# Tuning an antibody against mandelate racemase

The target is a Paenibacillus mandelate racemase, or possibly one domain of it. The binder is an antibody Fv.

Target sequence: MSMPHPVDTELDLNHSRIRDSSIRSIELFQLDRLAYQTIQGAAAAQDRTACLLKISSSGVNGWGLCALPVREPQFDFIKWTSVFGKLKGTSVADAIHFVHEHHSDWGLERYTAGKASLMDLASQYEGGRFFSRQSEVCNGLERSYLIDHSDRYFSFL

Starting design: VH: QVQLQQSGPRLVRPSQTLSLTCAISGDSISSSESTLSWIRQSPSRGLEWLGRTYLGPDGINEYAVSVKSRITVNPDTSRNQFTLQLNSVTPEDTALYYCARRDYHGQGERSYYWGQGTLVTVSS VL: QSALTQPASVSGSPGQSITISCTGTSSEVGNGEKVTWYQQHPDKAPKVLLYYVSERPSGVSSRFSGSKSGNTASLTISGLQAEDQADYHCSSYSGSTGSVFGGGTKLTVL

Folding the sequences together gives this model.
């Protein structure tokens, strides 16, 4: 069982690598049931469709998970996730501030995934003090496996 | 340019193991951006996916339920090839067998490569 | 494993548009977007025309388009040409059983 992720209370956003490292790639996975269970555990019930967000900088990854409003009329995965593209090329520190600034217009789920992934990524520069079980599982999965077990995939590479 | 070349026997007797090889040229099999598969085709059942392998540290394989107890897909990175082994074959395994490779690129772009096909007959 | 339902055959004249359907369950087609279309000429391996319902790989003509409504995915071929005469297959991912294929559709260009 993963501990709650305490990243927000212990990160130093002035850390030089957090300030200076830029986001190189962003990947979005609309997970199918098998991938969701692989990440959350075989007994996990999937009540809602999930989006897995992978943000990468300088060879390290940060992961975030959120629910998708797939049952809403006019839902379009690519359009809904396109806001994350604005993070590409920004520093990790700036991306964290950007996500906080857009908390209300992104909505809870995009804010949750964006914040979680960036905090997970930032924690790598402080020696990986806190790894969630989710992050460990995700880092062990091949990208091609995640793509094959996603109903939709989108990326800013 | 990536090409897939198949080899293996055309006739296999019932109860034996069917073994087919797919050799890859023009790129390395060990690319983490690739998925390698075996598919077969018969007049009675059409196209049928048999299994796939994801190359990487964990080496995950997935197999169709209909053949899961009898099938193995093995990559061989030193020879730049991968194999299909199907145990305990019956005449119902008679089919045209294809190997295939799927490469993943940015922004959802994909490339697909197929072998030429190997017709395998299972009979006594 | 369950099969996707395709018409056995369709026909059209040069220059016309035709549509081939592929119907499954909500888990195969309706709720998912992992429908792939293949073109197969006699004695040739299948060639991917579309993936994710409607996305074309590089080198595939824009005459081939795809859509989905309810539990039915559709392949549309516009500006029909003689070389379009072939078998057409659909496939989808089913989470419990992996990939499944339809029975195939023979297209005849009149």

The site centers on the target's largely helical stretch from Asn139 to His149 and continues through Asp151, Arg152 and Tyr153, with Glu27, Asp32, Leu34 and Leu157 nearby.

Nothing here has been assayed: every structure and every effect on binding is a model's prediction. Binder residues are labelled heavy or light and numbered sequentially along each chain; all others belong to the target.

## Light K34Q

Problem: Is light K34Q worth synthesizing, judging by its predicted binding?

Solution: No, it is predicted to bind worse than the start. This CDR-L1 mutation removes a positive charge, but neither design can be placed reliably on the target, so contacts cannot explain the decline.

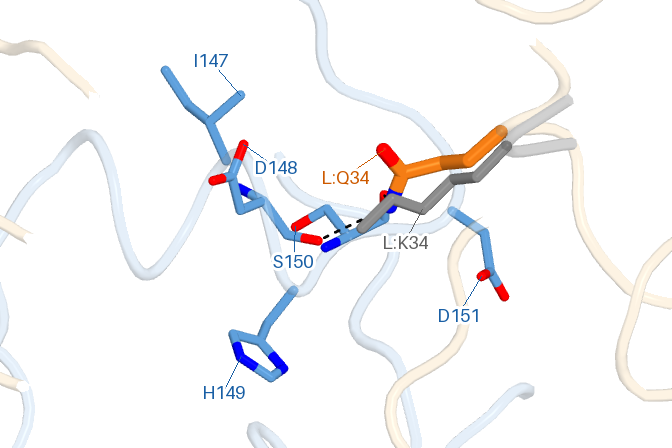
Light K34Q near target Ile147 through Asp151, with the old side chain gray, the new one orange and target residues blue. Dashes in these pictures mark polar contacts in a single prediction; the text counts only contacts that most of the models share.

## Heavy E33D

Problem: What is the computed verdict on heavy E33D: tighter, looser or the same?

Solution: Tighter, the model predicts, making this the current lead. The antibody now has a credible position, with the shorter CDR-H1 acid lying against Arg143 and forming a salt bridge. That pairing may outweigh repulsion from nearby Glu142.

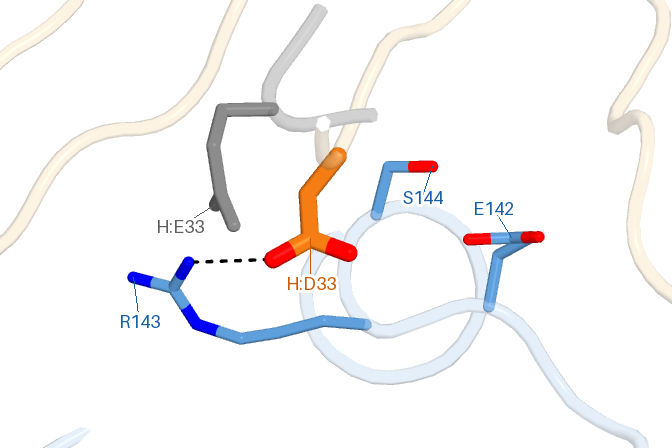
Heavy E33D with target Glu142, Arg143 and Ser144.

## Heavy G106L

Problem: Does heavy G106L improve on the current lead?

Solution: Yes, predicted binding improves, and the mutation stays. In CDR-H3, glycine only grazes Leu157, whereas leucine rests against Arg143 and hydrogen-bonds to Ser155 through its backbone. Heavy Ser32 and Tyr104 gain backbone bonds too, suggesting that the added hydrophobic bulk steadies the surrounding loops.

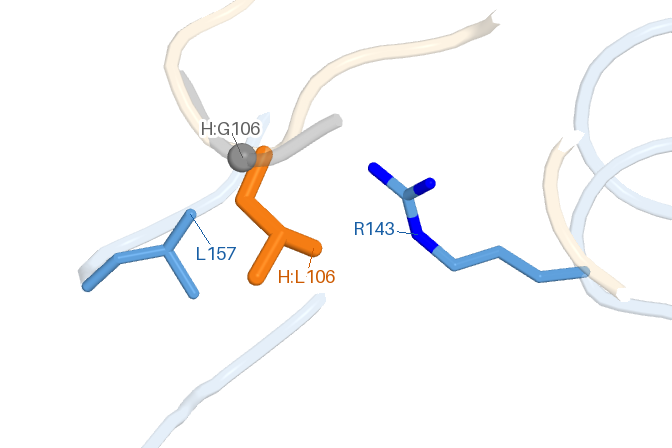
Heavy G106L with target Arg143 and Leu157.

## Light K34G

Problem: If the goal is tighter predicted binding, is light K34G worth making?

Solution: No, it is expected to bind worse. Lysine lies against Ser150 and hydrogen-bonds to the backbones of Asp148 and Ser150, while glycine merely brushes Asp151. New contacts from light Tyr52 apparently cannot compensate.

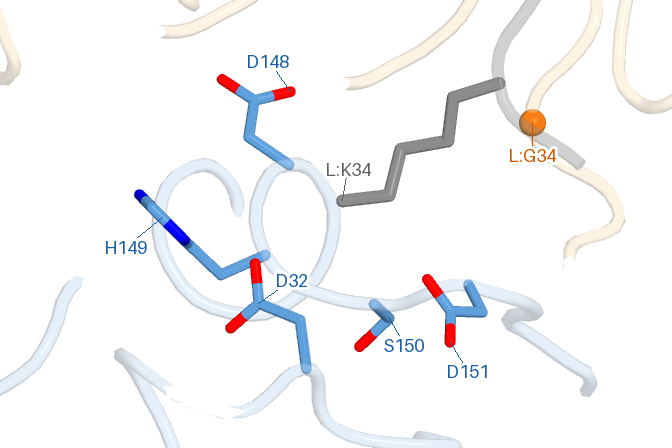
Light K34G with target Asp148, Ser150 and Asp151.

## Heavy T35S and D58T

Problem: Do heavy T35S and D58T make modelled binding tighter, looser or the same?

Solution: Tighter, by prediction, and both join the current lead. In CDR-H2, heavy Thr58 sits against Gly140 and hydrogen-bonds to its backbone, where aspartate hardly makes contact. In CDR-H1, heavy Ser35 gives up threonine's bond to Asp148. The Gly140 contact could explain the gain, but neither mutation is tested alone.

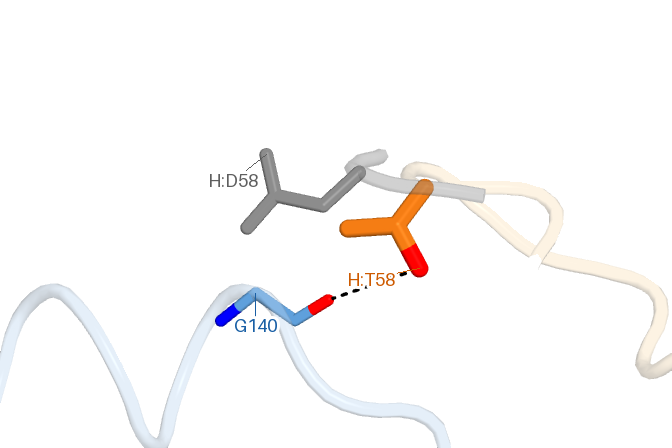
Heavy D58T with target Gly140.

## Heavy G56A

Problem: Is heavy G56A expected to bind better than the current lead?

Solution: No, predicted binding declines. This CDR-H2 glycine only skims Glu142, while alanine touches Leu141 and Glu142 and bonds to the latter through its backbone. Those gains do not explain the result, though the light chain's loss of a salt bridge to Asp32 and a bond to Ile147 might.

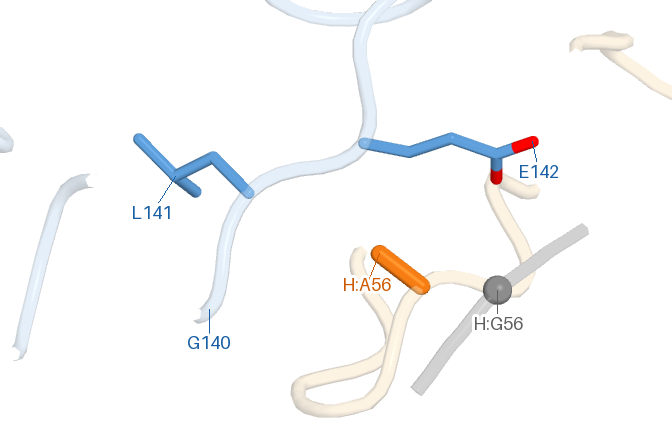
Heavy G56A with target Gly140, Leu141 and Glu142.

## Heavy Y104G and light Y52W

Problem: Is a mutant combining heavy Y104G and light Y52W worth synthesizing?

Solution: No, it is predicted to bind far worse. Heavy Tyr104 in CDR-H3 covers Ser144, Ile147 and Asp148 and hydrogen-bonds to Asp148; glycine keeps almost none of this. In CDR-L2, tryptophan contacts Ile147, Arg152 and Tyr153 but loses tyrosine's bonds to the target backbone. The missing heavy-chain ring is a plausible cause, though the effects cannot be separated.

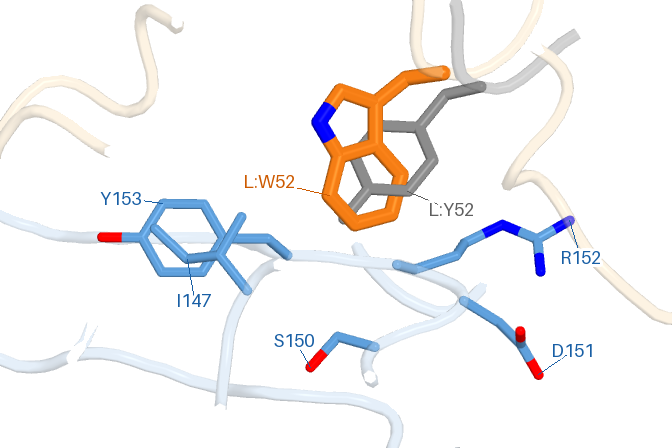
Light Y52W with target Ile147 and Ser150 through Tyr153.

## Heavy G56K

Problem: Is predicted binding tighter, looser or the same with heavy G56K?

Solution: Looser, the model predicts. Lysine adds packing and backbone bonds at Glu142, but heavy Leu106 loses its bond to Ser155 and its packing against Leu157. Since both alanine and lysine fare worse, the loop may need glycine's backbone freedom.

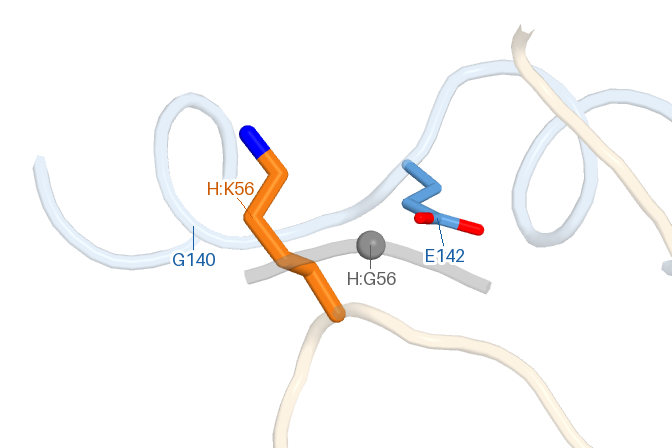
Heavy G56K with target Gly140 and Glu142.

## Heavy L55I and G56A, light G95F

Problem: Do heavy L55I and G56A with light G95F improve predicted binding?

Solution: No, computed binding declines. Phenylalanine in CDR-L3 lies across Asp32, Arg33 and Leu34, a patch glycine scarcely reaches. Both heavy positions remain marginal to Glu142, and heavy Asp33 loses its packing against Arg143. Heavy G56A, unfavorable alone, may contribute.

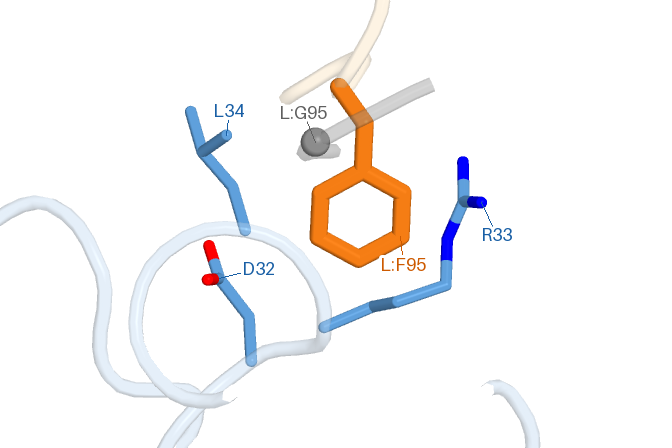
Light G95F with target Asp32, Arg33 and Leu34.

## Heavy D33W

Problem: Is heavy D33W worth making for its predicted affinity?

Solution: No, it is expected to bind worse. Tryptophan spreads over Arg143 and Leu157 but gives up aspartate's salt bridge. CDR-H3 also loses backbone bonds to Arg143 and Ser155, suggesting that the large ring crowds that loop.

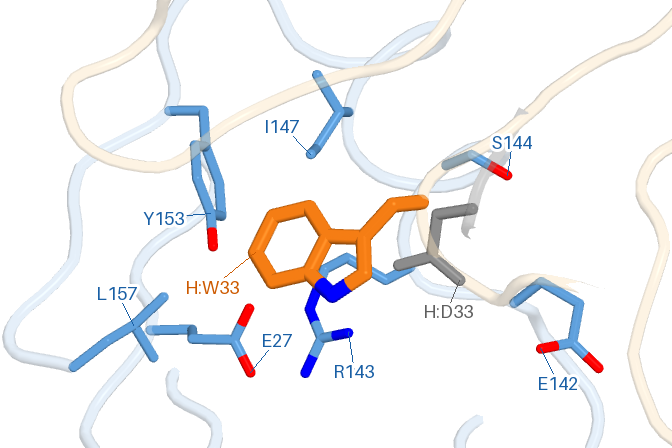
Heavy D33W with target Glu142, Arg143, Ser144 and Leu157.

## Light Y93L

Problem: What is the prediction for light Y93L: tighter, looser or the same?

Solution: About the same, as modelled, so tyrosine stays. In CDR-L3, it touches and hydrogen-bonds to His149, whereas leucine leans on Asp148. Heavy Glu62 picks up contact with His149, perhaps offsetting the loss.

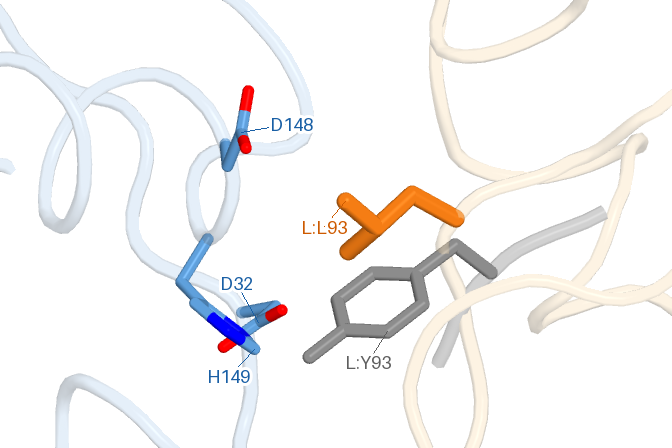
Light Y93L with target Asp32, Asp148 and His149.

## Heavy R102N

Problem: Compared with the current lead, does heavy R102N improve computed binding?

Solution: No, predicted binding is on a par, and arginine stays. Its salt bridge from CDR-H3 to Asp148 disappears in the mutant, and asparagine finds no lasting contact. The bridge may add little, since pairing charges also costs them contact with water.

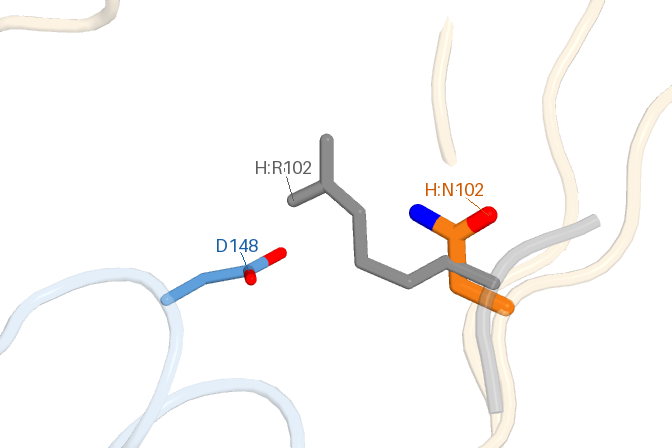
Heavy R102N with target Asp148.

## Heavy D33M and T58N, light K34Q

Problem: Is the mutant with heavy D33M, heavy T58N and light K34Q worth synthesizing?

Solution: No, its modelled binding is weaker. Heavy Asn58 preserves the Gly140 contacts, and heavy Met33 still touches Arg143, but without a salt bridge. Light Gln34 trades lysine's bridge to Asp32 for bonds to the Asp148 and Ser150 backbones. The lost charges may matter, though no single mutation can be blamed.

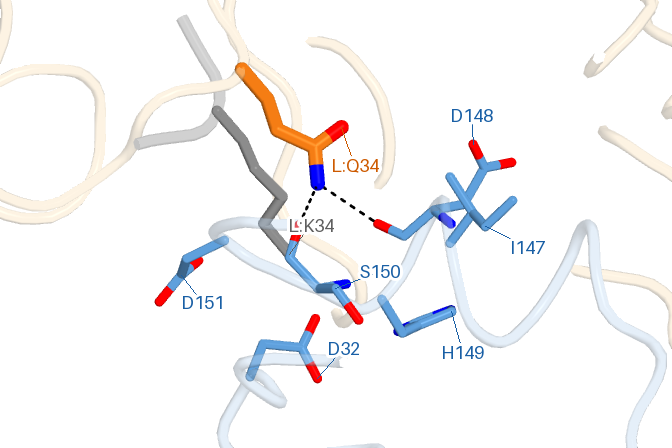
Light K34Q with target Asp32, Asp148 and Ser150.

## Heavy Y54F, G56N and I60L

Problem: Do heavy Y54F, G56N and I60L leave computed binding tighter, looser or the same?

Solution: Far looser, by prediction. Within CDR-H2, phenylalanine keeps tyrosine's packing against Ser144, Tyr145 and Asp148 but lacks the hydroxyl that bonds to Asp148. Leucine, like isoleucine, touches Tyr145, and asparagine adds contacts with Glu142. Losing the hydroxyl and the flexible glycine could both contribute.

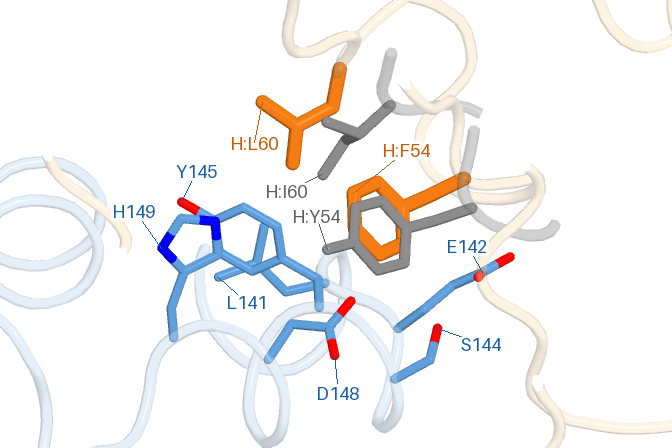
Heavy Y54F and I60L with target Leu141, Ser144, Tyr145 and Asp148.

## Heavy R110D, light E33Y and Y52T

Problem: Does heavy R110D with light E33Y and Y52T improve on the current lead?

Solution: Yes, predicted binding improves, and all three are kept. In CDR-L1, light Tyr33 rests against Arg152, replacing a glutamate that sits against the like-charged Asp151. Light Thr52 gives up tyrosine's contacts, and heavy Asp110 in CDR-H3 loses arginine's faint touch on Ile147 and Asp148. Meanwhile, CDR-H2 gains contacts with Gly140 and Glu142. An aromatic ring suits arginine's flat charged group, but the credit belongs to the combination.

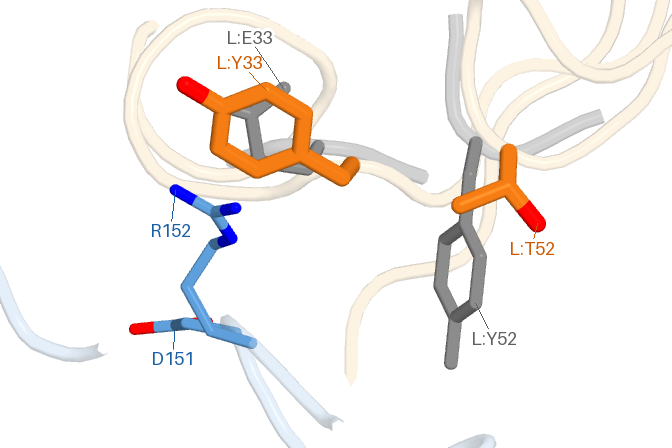
Light Y52T and E33Y with target Asp151 and Arg152, the old binder overlaid on the new pose.

## The best design

The best design carries heavy E33D, T35S, D58T, G106L and R110D, plus light E33Y and Y52T. It is predicted to bind far better than the start, with a confidently modelled interface.

Final design: VH: QVQLQQSGPRLVRPSQTLSLTCAISGDSISSSDSSLSWIRQSPSRGLEWLGRTYLGPTGINEYAVSVKSRITVNPDTSRNQFTLQLNSVTPEDTALYYCARRDYHLQGEDSYYWGQGTLVTVSS VL: QSALTQPASVSGSPGQSITISCTGTSSEVGNGYKVTWYQQHPDKAPKVLLYTVSERPSGVSSRFSGSKSGNTASLTISGLQAEDQADYHCSSYSGSTGSVFGGGTKLTVL

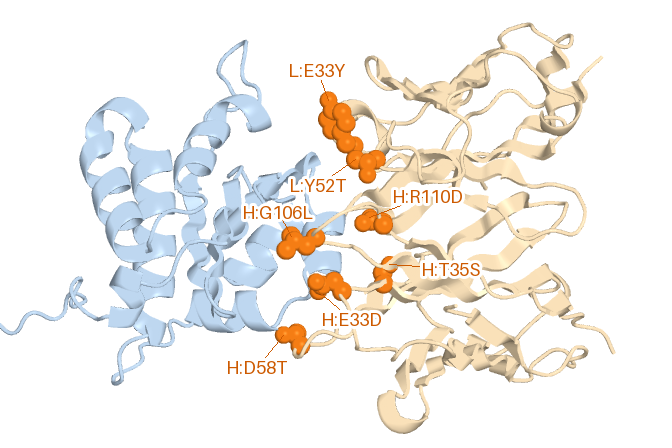
The whole complex, with the target pale blue, the binder pale orange and side chains that differ from the start as orange spheres.

## What this target wants

The predictions favor tyrosines at heavy 54 and 104, their rings against the target helix and their hydroxyls available to Asp148, although each is replaced only alongside other mutations. Around Arg143, they prefer leucine to glycine at heavy 106, and aspartate to glutamate or tryptophan at heavy 33. That aspartate ends up bonding to the Arg143 backbone instead of forming a salt bridge, so its size may matter as much as its charge.

At the edges, the predictions favor lysine at light 34, reaching the Ser150 backbone. Combined mutations also support a small hydrogen-bond donor at heavy 58 beside Gly140 and an aromatic ring at light 33 beside Arg152. Heavy 102 and light 93 look more tolerant.

The predictions argue against replacing heavy Gly56, stripping the central tyrosines or adding bulk at heavy 33. Extra local contacts are a poor guide here, because they often come with losses elsewhere in the interface.